The target is a RidA/YER057c/UK114 family protein.

Target sequence: MNIQRMQTNDRLSGAVSFGELVFLSGQVPTNRSLDVAGQTIEVLAKIDSLLAEAGSDRNRLLSAQIWLKNIEQDFAAMNQEWINWLPQDCAPARATVEARLASGDVLVEIMVIAARAS

Starting nanobody, numbered sequentially along the chain: EVQLVESGGGLVQPGGSLTLSCAASGFTSIIVMEAWYRQAPGKKRELVAYISSSGYTGYMKSVKGRFTISRDNAKNSVYLQMNSLRAEDTAVYYCAALAYGIPYYYWGQGTLVTVSS

Here is the predicted structure of the unmutated complex.
């Protein structure tokens, strides 16, 4: 089975495929002046782009990890945008937890594992 | 061929109102978020308001309660209603859009709003 790496730098790859599996690095918003709903929309668009580059899509999610800076305040708004983004009957296994993120203005980070289309 | 065209900018007195429009064309994928940004001379471009494809809206603190973003899907247009305008709202206002599967924003050319007595 081949390992393919996409969007690679000295510390990480944006996506790694191994056989039928695609692993994305945790995605964070670029525009951090957005509220958590806006940051989530941007993060999910970045995930779409990486999944497509890796031969996958949001219909093929297997696992998701979501980190929120302030889960009590932000869960509902993040979750609404997550639900809006998901195709019907395609929800992955998901964990959502509170964590101190790498920058104080990052409100959400999402990491997914997906199946390749072929 | 993707185009965002802003209109509605102009000169207005403090306390006045103005409506900006942004017409979108040429998109082949679904727009997931549309936003208004502004840039005053010598300042960085800053987010003013956004609207998601689901209708969720967000505003920067200094405009909340004064500005309203809305979308008309039949006209492929987004609007910014600006009320109670202040001198600090003077800037070039830019429309921006994020499309499904595209990792970058599309931008309009901007429309100038001047709030001056």
């Amino acid at each position: 089975m081949n390992i393919q790496r996409m969007q690679t730098n000295d510390r990480l790859s944006g996506a790694v495929s191994f056989g039928e599996l695609v692993f994305l690095s945790g995605q964070v918003p670029t525009n951090r002046s957005l509220d958590v709903a806006g940051q989530t929309i941007e993060v999910l668009a970045k995930i779409d782009s990486l999944l497509a580059e890796a031969g996958s899509d949001r219909n093929r999610l297997l696992s998701a990890q979501i980190w929120l800076k302030n889960i009590e305040q932000d869960f509902a708004a993040m979750n609404q945008e997550w639900i809006n983004w998901l195709p019907q009957d395609c929800a992955p296994a998901r964990a959502t937890v509170e964590a101190r993120l790498a920058s104080g203005d990052v409100l959400v980070e999402i990491m997914v594992i997906a199946a390749r289309a072929s | 061929e993707v185009q965002l065209v802003e209109s509605g900018g102009g000169l207005v007195q403090p306390g006045g109102s103005l409506t900006l429009s942004c017409a979108a064309s040429g998109f082949t994928s679904i727009i997931v978020m549309e936003a208004w940004y502004r840039q005053a001379p010598g300042k960085k471009r800053e987010l003013v308001a956004y609207i998601s494809s689901s209708g969720y809206t967000g505003y920067m603190k200094s405009v909340k309660g004064r500005f309203t973003i809305s979308r008309d899907n039949a006209k492929n247009s987004v609007y910014l209603q600006m009320n109670s305008l202040r001198a600090e709202d003077t800037a070039v206002y830019y429309c921006a859009a994020l499309a499904y599967g595209i990792p970058y924003y599309y931008w309009g050319q901007g429309t100038l709003v001047t709030v001056s007595s």

Every structure and binding outcome here is computed, and nothing is measured.

Q: Is the Y56L mutant predicted to bind more strongly than the starting design?

A: No, it is predicted to bind more weakly. The binder's CDR2 residue Tyr56 hydrogen-bonds to target Asp35 and packs against target Ala37. Leucine lacks both the hydroxyl and the broad ring, which may be why the mutant cannot be placed reliably.

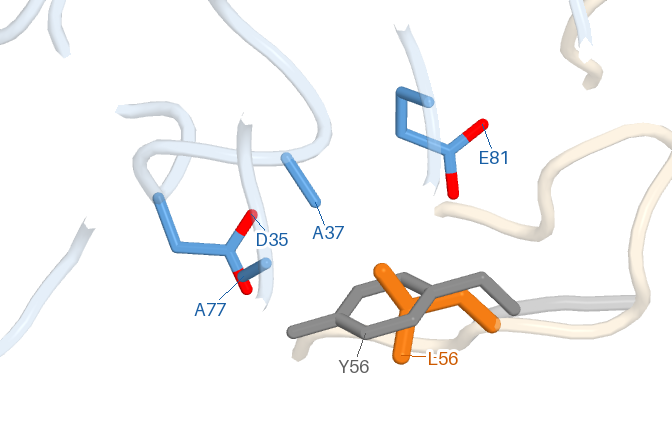
Y56L near target Asp35 and Ala37, with the old side chain gray, the new one orange and target residues blue. Here and below, any dashes link polar atoms that lie close in one sampled model; the text counts only contacts that most of the models share.

Q: Should I worry that Y56K might harm binding?

A: Yes, binding is predicted to worsen. Lysine could in principle pair with target Asp35, but no convincing complex emerges. A flexible, charged chain seems a poor substitute for the ring on target Ala37.

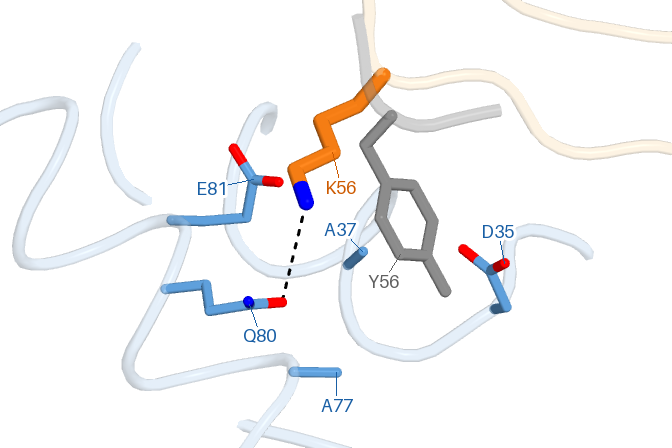
Y56K beside target Asp35, Ala37 and Glu81.

Q: Classify the joint effect of V32M and S52R on binding as increased, decreased or unchanged.

A: Decreased, by prediction. The binder's Val32 and Ser52 both graze target Ile41, and Ser52 also brushes target Glu81. Longer side chains might crowd this patch, but the mutant's placement is uncertain and neither edit can be blamed alone.

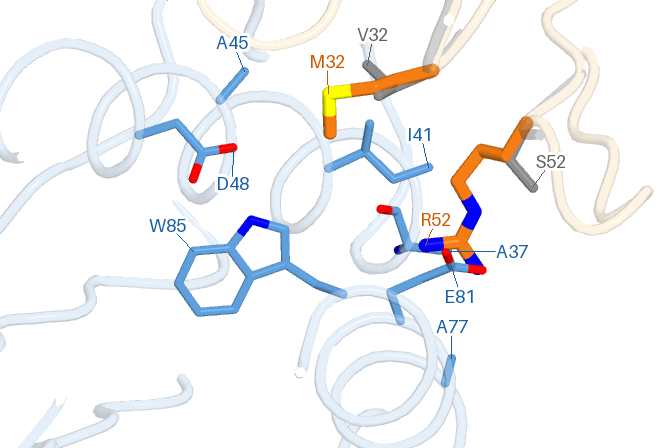
V32M and S52R laid onto the earlier pose, near target Ile41, Ala45 and Glu81.

Q: After V32I, does binding go down?

A: No, it is predicted to stay about level. In CDR1, Ile32 rests against target Ala45, whereas valine only skims target Ile41. The new contact brings no evident benefit, and the start remains the running best.

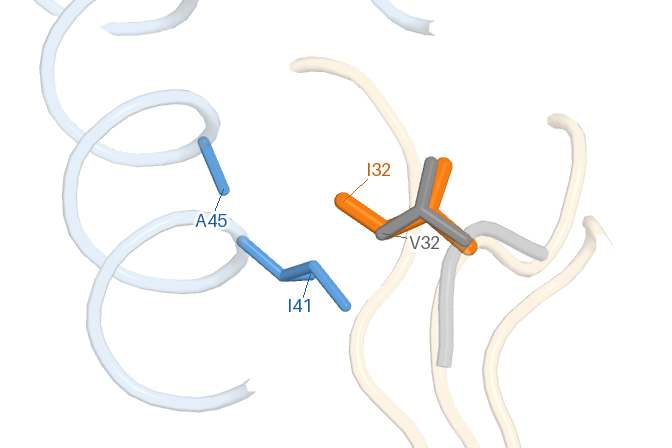
V32I with target Ile41 and Ala45.

Q: Explain what Y56W does to binding.

A: It leaves predicted binding roughly unchanged. Tryptophan loses the hydrogen bond to target Asp35 but spreads over target Ala37, Ala77 and Gln80, while binder Ser54 gains a hydrogen bond to target Glu81. The gains plausibly offset the loss, and Tyr56 stays.

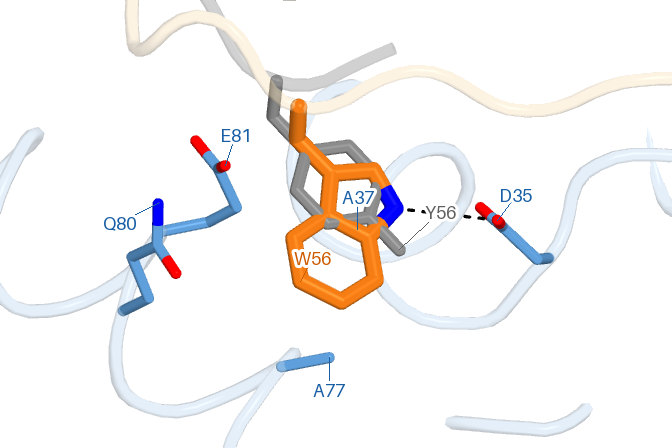
Y56W among target Asp35, Ala37, Ala77 and Gln80.

Q: Is the S54Q mutant predicted to bind more strongly?

A: No, weaker binding is expected. Ser54 in CDR2 hydrogen-bonds to target Asn84. Glutamine is also polar but may be too long for that spacing, though the mutant gives no dependable pose to check.

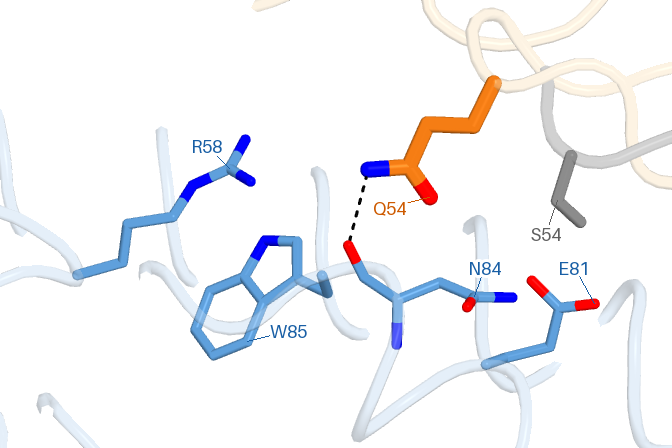
S54Q near target Glu81, Asn84 and Trp85.

Q: Is there reason to fear that G58N harms binding?

A: No, it is predicted to enhance binding greatly. The binder's Gly58 hardly reaches target Asp35, whereas asparagine packs against it and forms a hydrogen bond. The amide likely suits this spot by giving the carboxylate another donor alongside binder Tyr50 and Tyr56. This mutant becomes the running best.

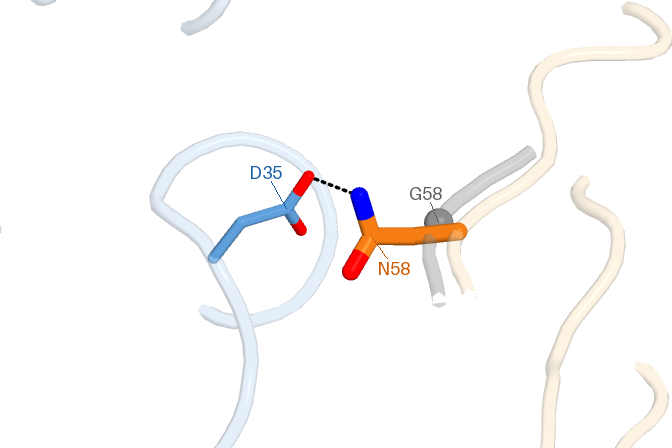
G58N with target Asp35.

Q: With Asn58 in place, does Y105K leave binding increased, decreased or unchanged?

A: Sharply decreased, in the prediction. Tyr105 in CDR3 lies against target Glu42 and hydrogen-bonds to it. Lysine offers a complementary charge, yet no reliable complex results, suggesting that charge cannot replace the ring and hydroxyl.

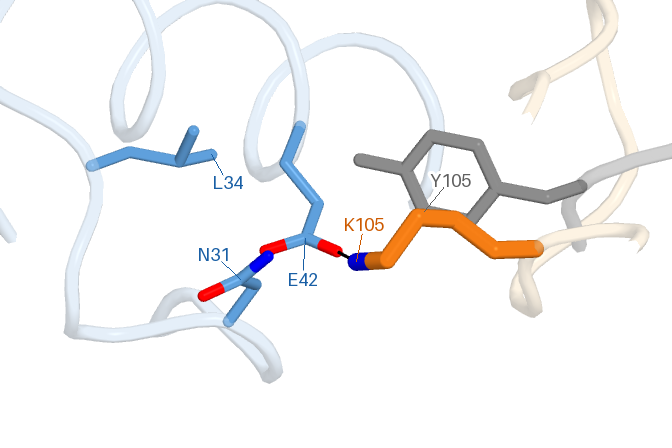
Y105K near target Asn31, Leu34 and Glu42.

Q: Does binding fall after Y105L?

A: Yes, predicted binding falls steeply, and the pose is uncertain. Leucine cannot hydrogen-bond to target Glu42 as tyrosine does, so hydrophobic bulk alone also seems insufficient.

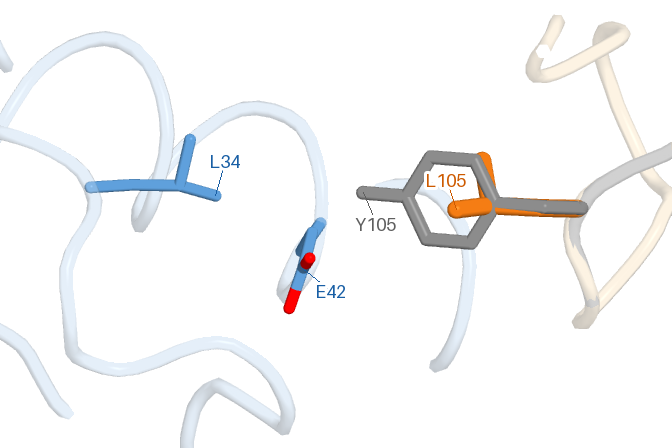
Y105L overlaid on the earlier pose, with target Leu34 and Glu42.

Q: Explain how N58K affects binding.

A: It severely impairs predicted binding. Lysine still lies against target Asp35, but asparagine's hydrogen bond is gone. A short, well-placed donor apparently matters more here than an opposite charge.

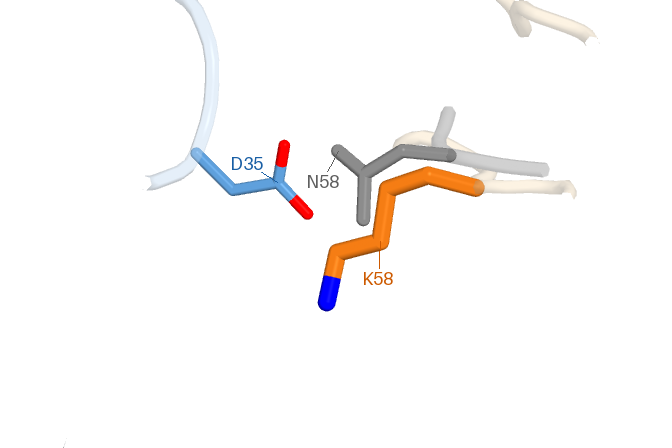
N58K with target Asp35.

Q: Is the Y105H mutant expected to bind more strongly?

A: No, it is predicted to bind more weakly. Histidine only brushes target Asn31 and Glu42, and binder Met33 loses its contact with target Gly38. The smaller ring probably cannot reach far enough to reproduce tyrosine's hydrogen bond, although it costs less than lysine or leucine.

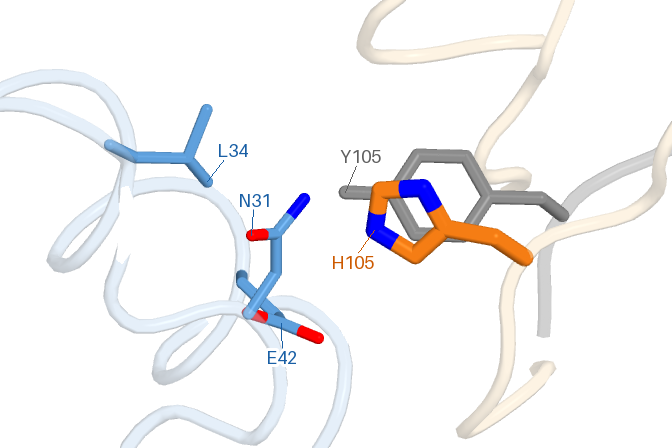
Y105H beside target Asn31, Leu34 and Glu42.

Q: Should I worry that I31P might weaken binding?

A: No, binding is predicted to improve. Neither isoleucine nor proline at this CDR1 position makes lasting contact with the target. Elsewhere, binder Pro103 gains packing with target Lys46, while binder Tyr100 loses it with target Asp48. Proline may stiffen its loop, but the contacts do not clearly explain the gain. I31P joins G58N in the running best.

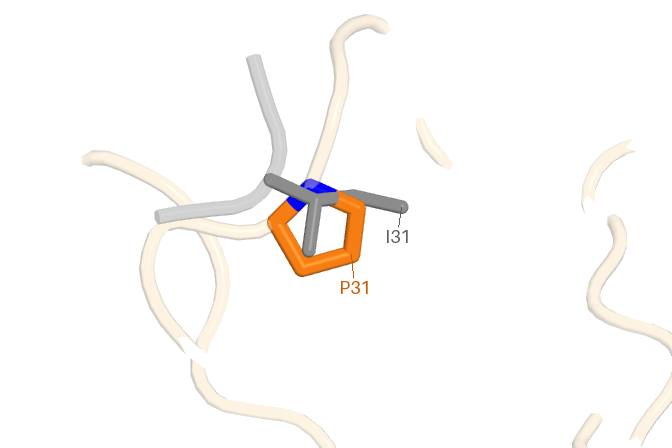
I31P, with no target residue close enough to draw.

Q: Classify the effect of Y100H on binding as increased, decreased or unchanged.

A: Essentially unchanged, as modelled. Either ring at this CDR3 position rests against target Arg58 and hydrogen-bonds to it, so histidine seems to do the same job. The edit is not carried forward.

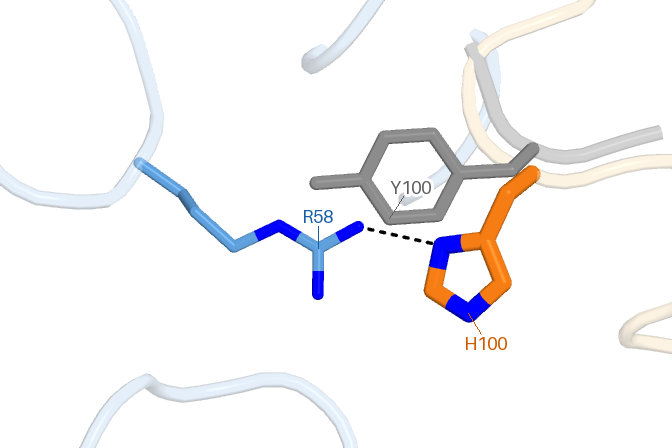
Y100H with target Arg58.

Q: After M33F and N58G together, does binding go down?

A: Yes, predicted binding drops a long way, with no trustworthy pose. Glycine removes the binder's Asn58 hydrogen bond to target Asp35, undoing an earlier large gain. Phenylalanine may also fit poorly where binder Met33 meets target Gly38 and Ile41, but its share cannot be separated.

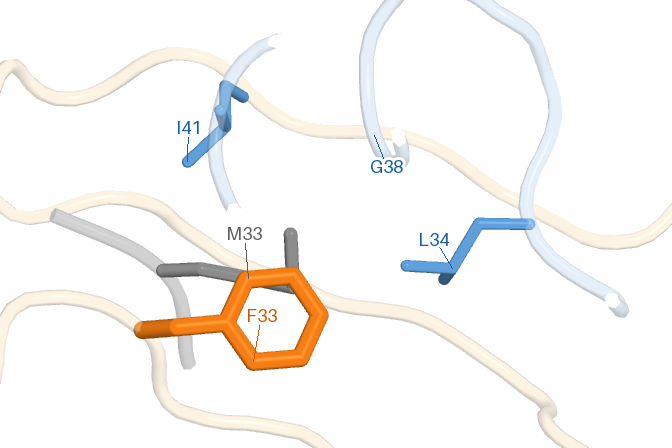
M33F near target Leu34, Gly38 and Ile41.

Q: Explain what M33L and P103S together do to binding.

A: They impair predicted binding. The binder's Leu33 keeps target Ile41 but loses Gly38, and its Ser103 keeps target Lys46 but loses Ser49. Both edits thin the packing along the target's helical surface, and either could account for the decline.

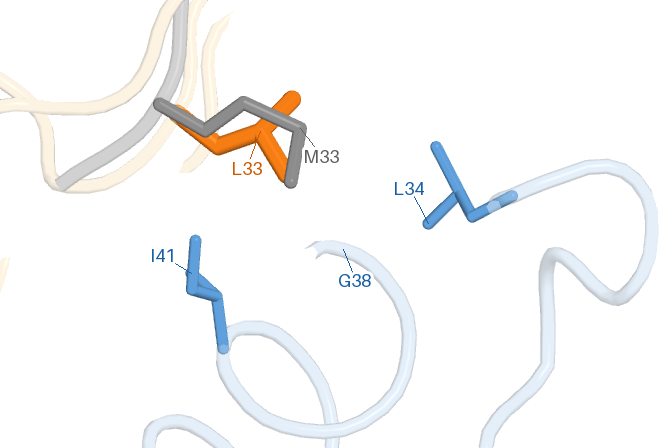
M33L beside target Leu34, Gly38 and Ile41.

Q: Is the N58Y mutant predicted to bind more strongly?

A: No, far weaker binding is predicted. The binder shifts, and its Tyr58 meets target Ile41 and hydrogen-bonds to target Glu81 instead of Asp35. Binder Tyr50 also stops packing against Asp35. The ring is probably too large for asparagine's place.

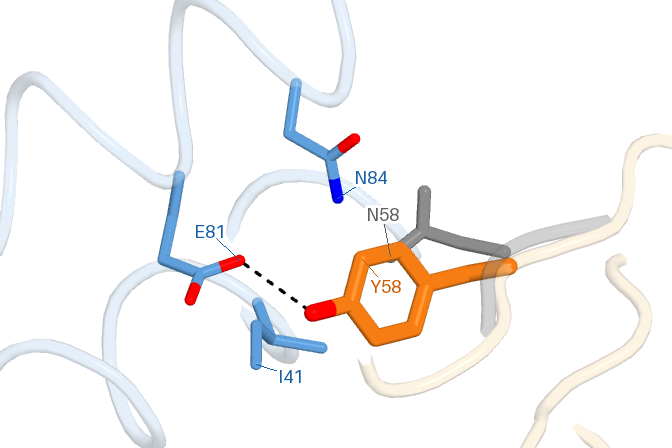
N58Y with the old binder laid onto the new pose, near target Ile41, Glu81 and Asn84.

Q: Is there reason to fear that S54D with Y105N harms binding?

A: Yes, binding is predicted to worsen greatly, and the mutant has no well-defined placement. The edits replace the binder's hydrogen-bonding partners for target Asn84 and Glu42. Aspartate may be repelled by target Glu81 and asparagine may be too short, but neither is tested alone.

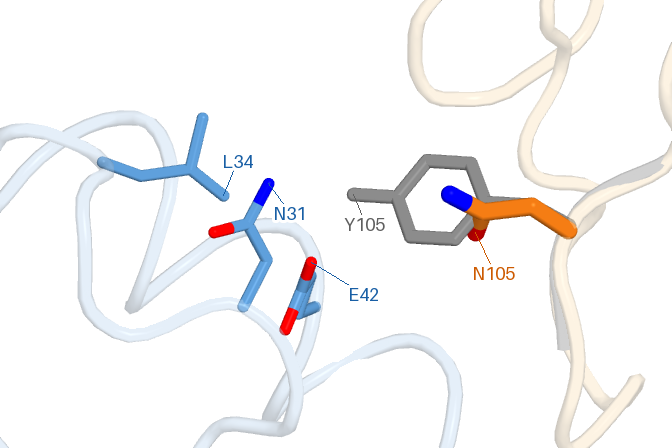
Y105N laid onto the earlier pose, with target Asn31, Leu34 and Glu42.

Q: Classify the joint effect of Y100E and I102L on binding as increased, decreased or unchanged.

A: Increased, by prediction. The binder's Glu100 forms a salt bridge with target Arg58, replacing tyrosine's hydrogen bond and packing. Binder residue 102 only grazes target Ala45 before and after. The charge pair is a plausible explanation, though the edits are not separated, and both enter the running best.

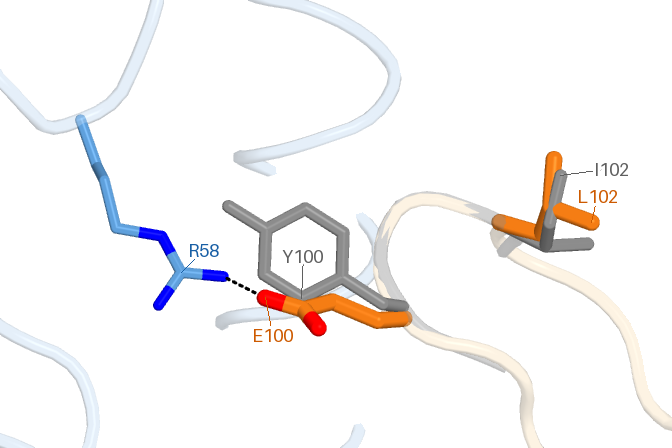
Y100E and I102L with target Arg58.

The best design overall carries I31P, G58N, Y100E and I102L, and is predicted to bind far better than the start, with a confidently modelled interface.

Final sequence: EVQLVESGGGLVQPGGSLTLSCAASGFTSIPVMEAWYRQAPGKKRELVAYISSSGYTNYMKSVKGRFTISRDNAKNSVYLQMNSLRAEDTAVYYCAALAEGLPYYYWGQGTLVTVSS

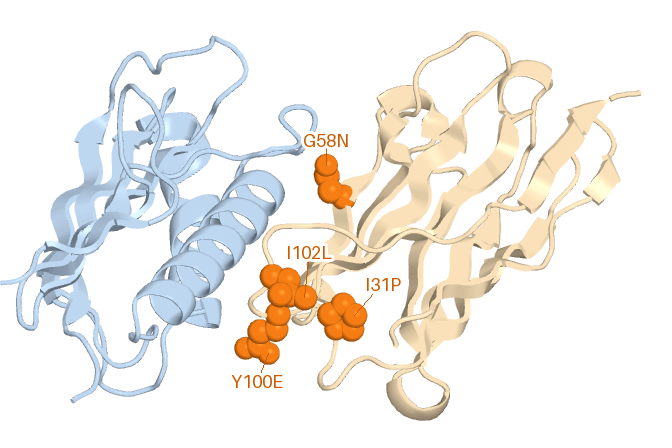
The whole final complex, with the target pale blue, the binder pale orange and side chains that differ from the start as orange spheres.

The predictions favor a binder that surrounds the target's loop residue Asp35 with hydrogen-bond donors from CDR2: Tyr50, Tyr56 and Asn58. Asparagine far outperforms glycine, lysine and tyrosine at binder position 58, while position 56 prefers a large aromatic, either tyrosine or tryptophan. Framework residues Tyr37 and Leu47 meet target Asn31 and Leu34, respectively.

Along the target's helices, the predictions favor binder Tyr105 against Glu42 and the small, polar Ser54 against Asn84. Nonpolar binder residues supply the packing: Val32 and Met33 around target Ile41, Leu98 on target Glu42 and Ala45, and Pro103 on target Lys46 and Ser49. Proline is favored at binder position 31, away from direct contact, and so is Glu100 facing target Arg58, at least together with Leu102.

The edits to avoid are those that trade a fitted hydrogen bond for charge or hydrophobicity alone. Lysine lowers predicted binding at binder positions 56, 58 and 105 despite their acidic partners, as does leucine at 56 and 105.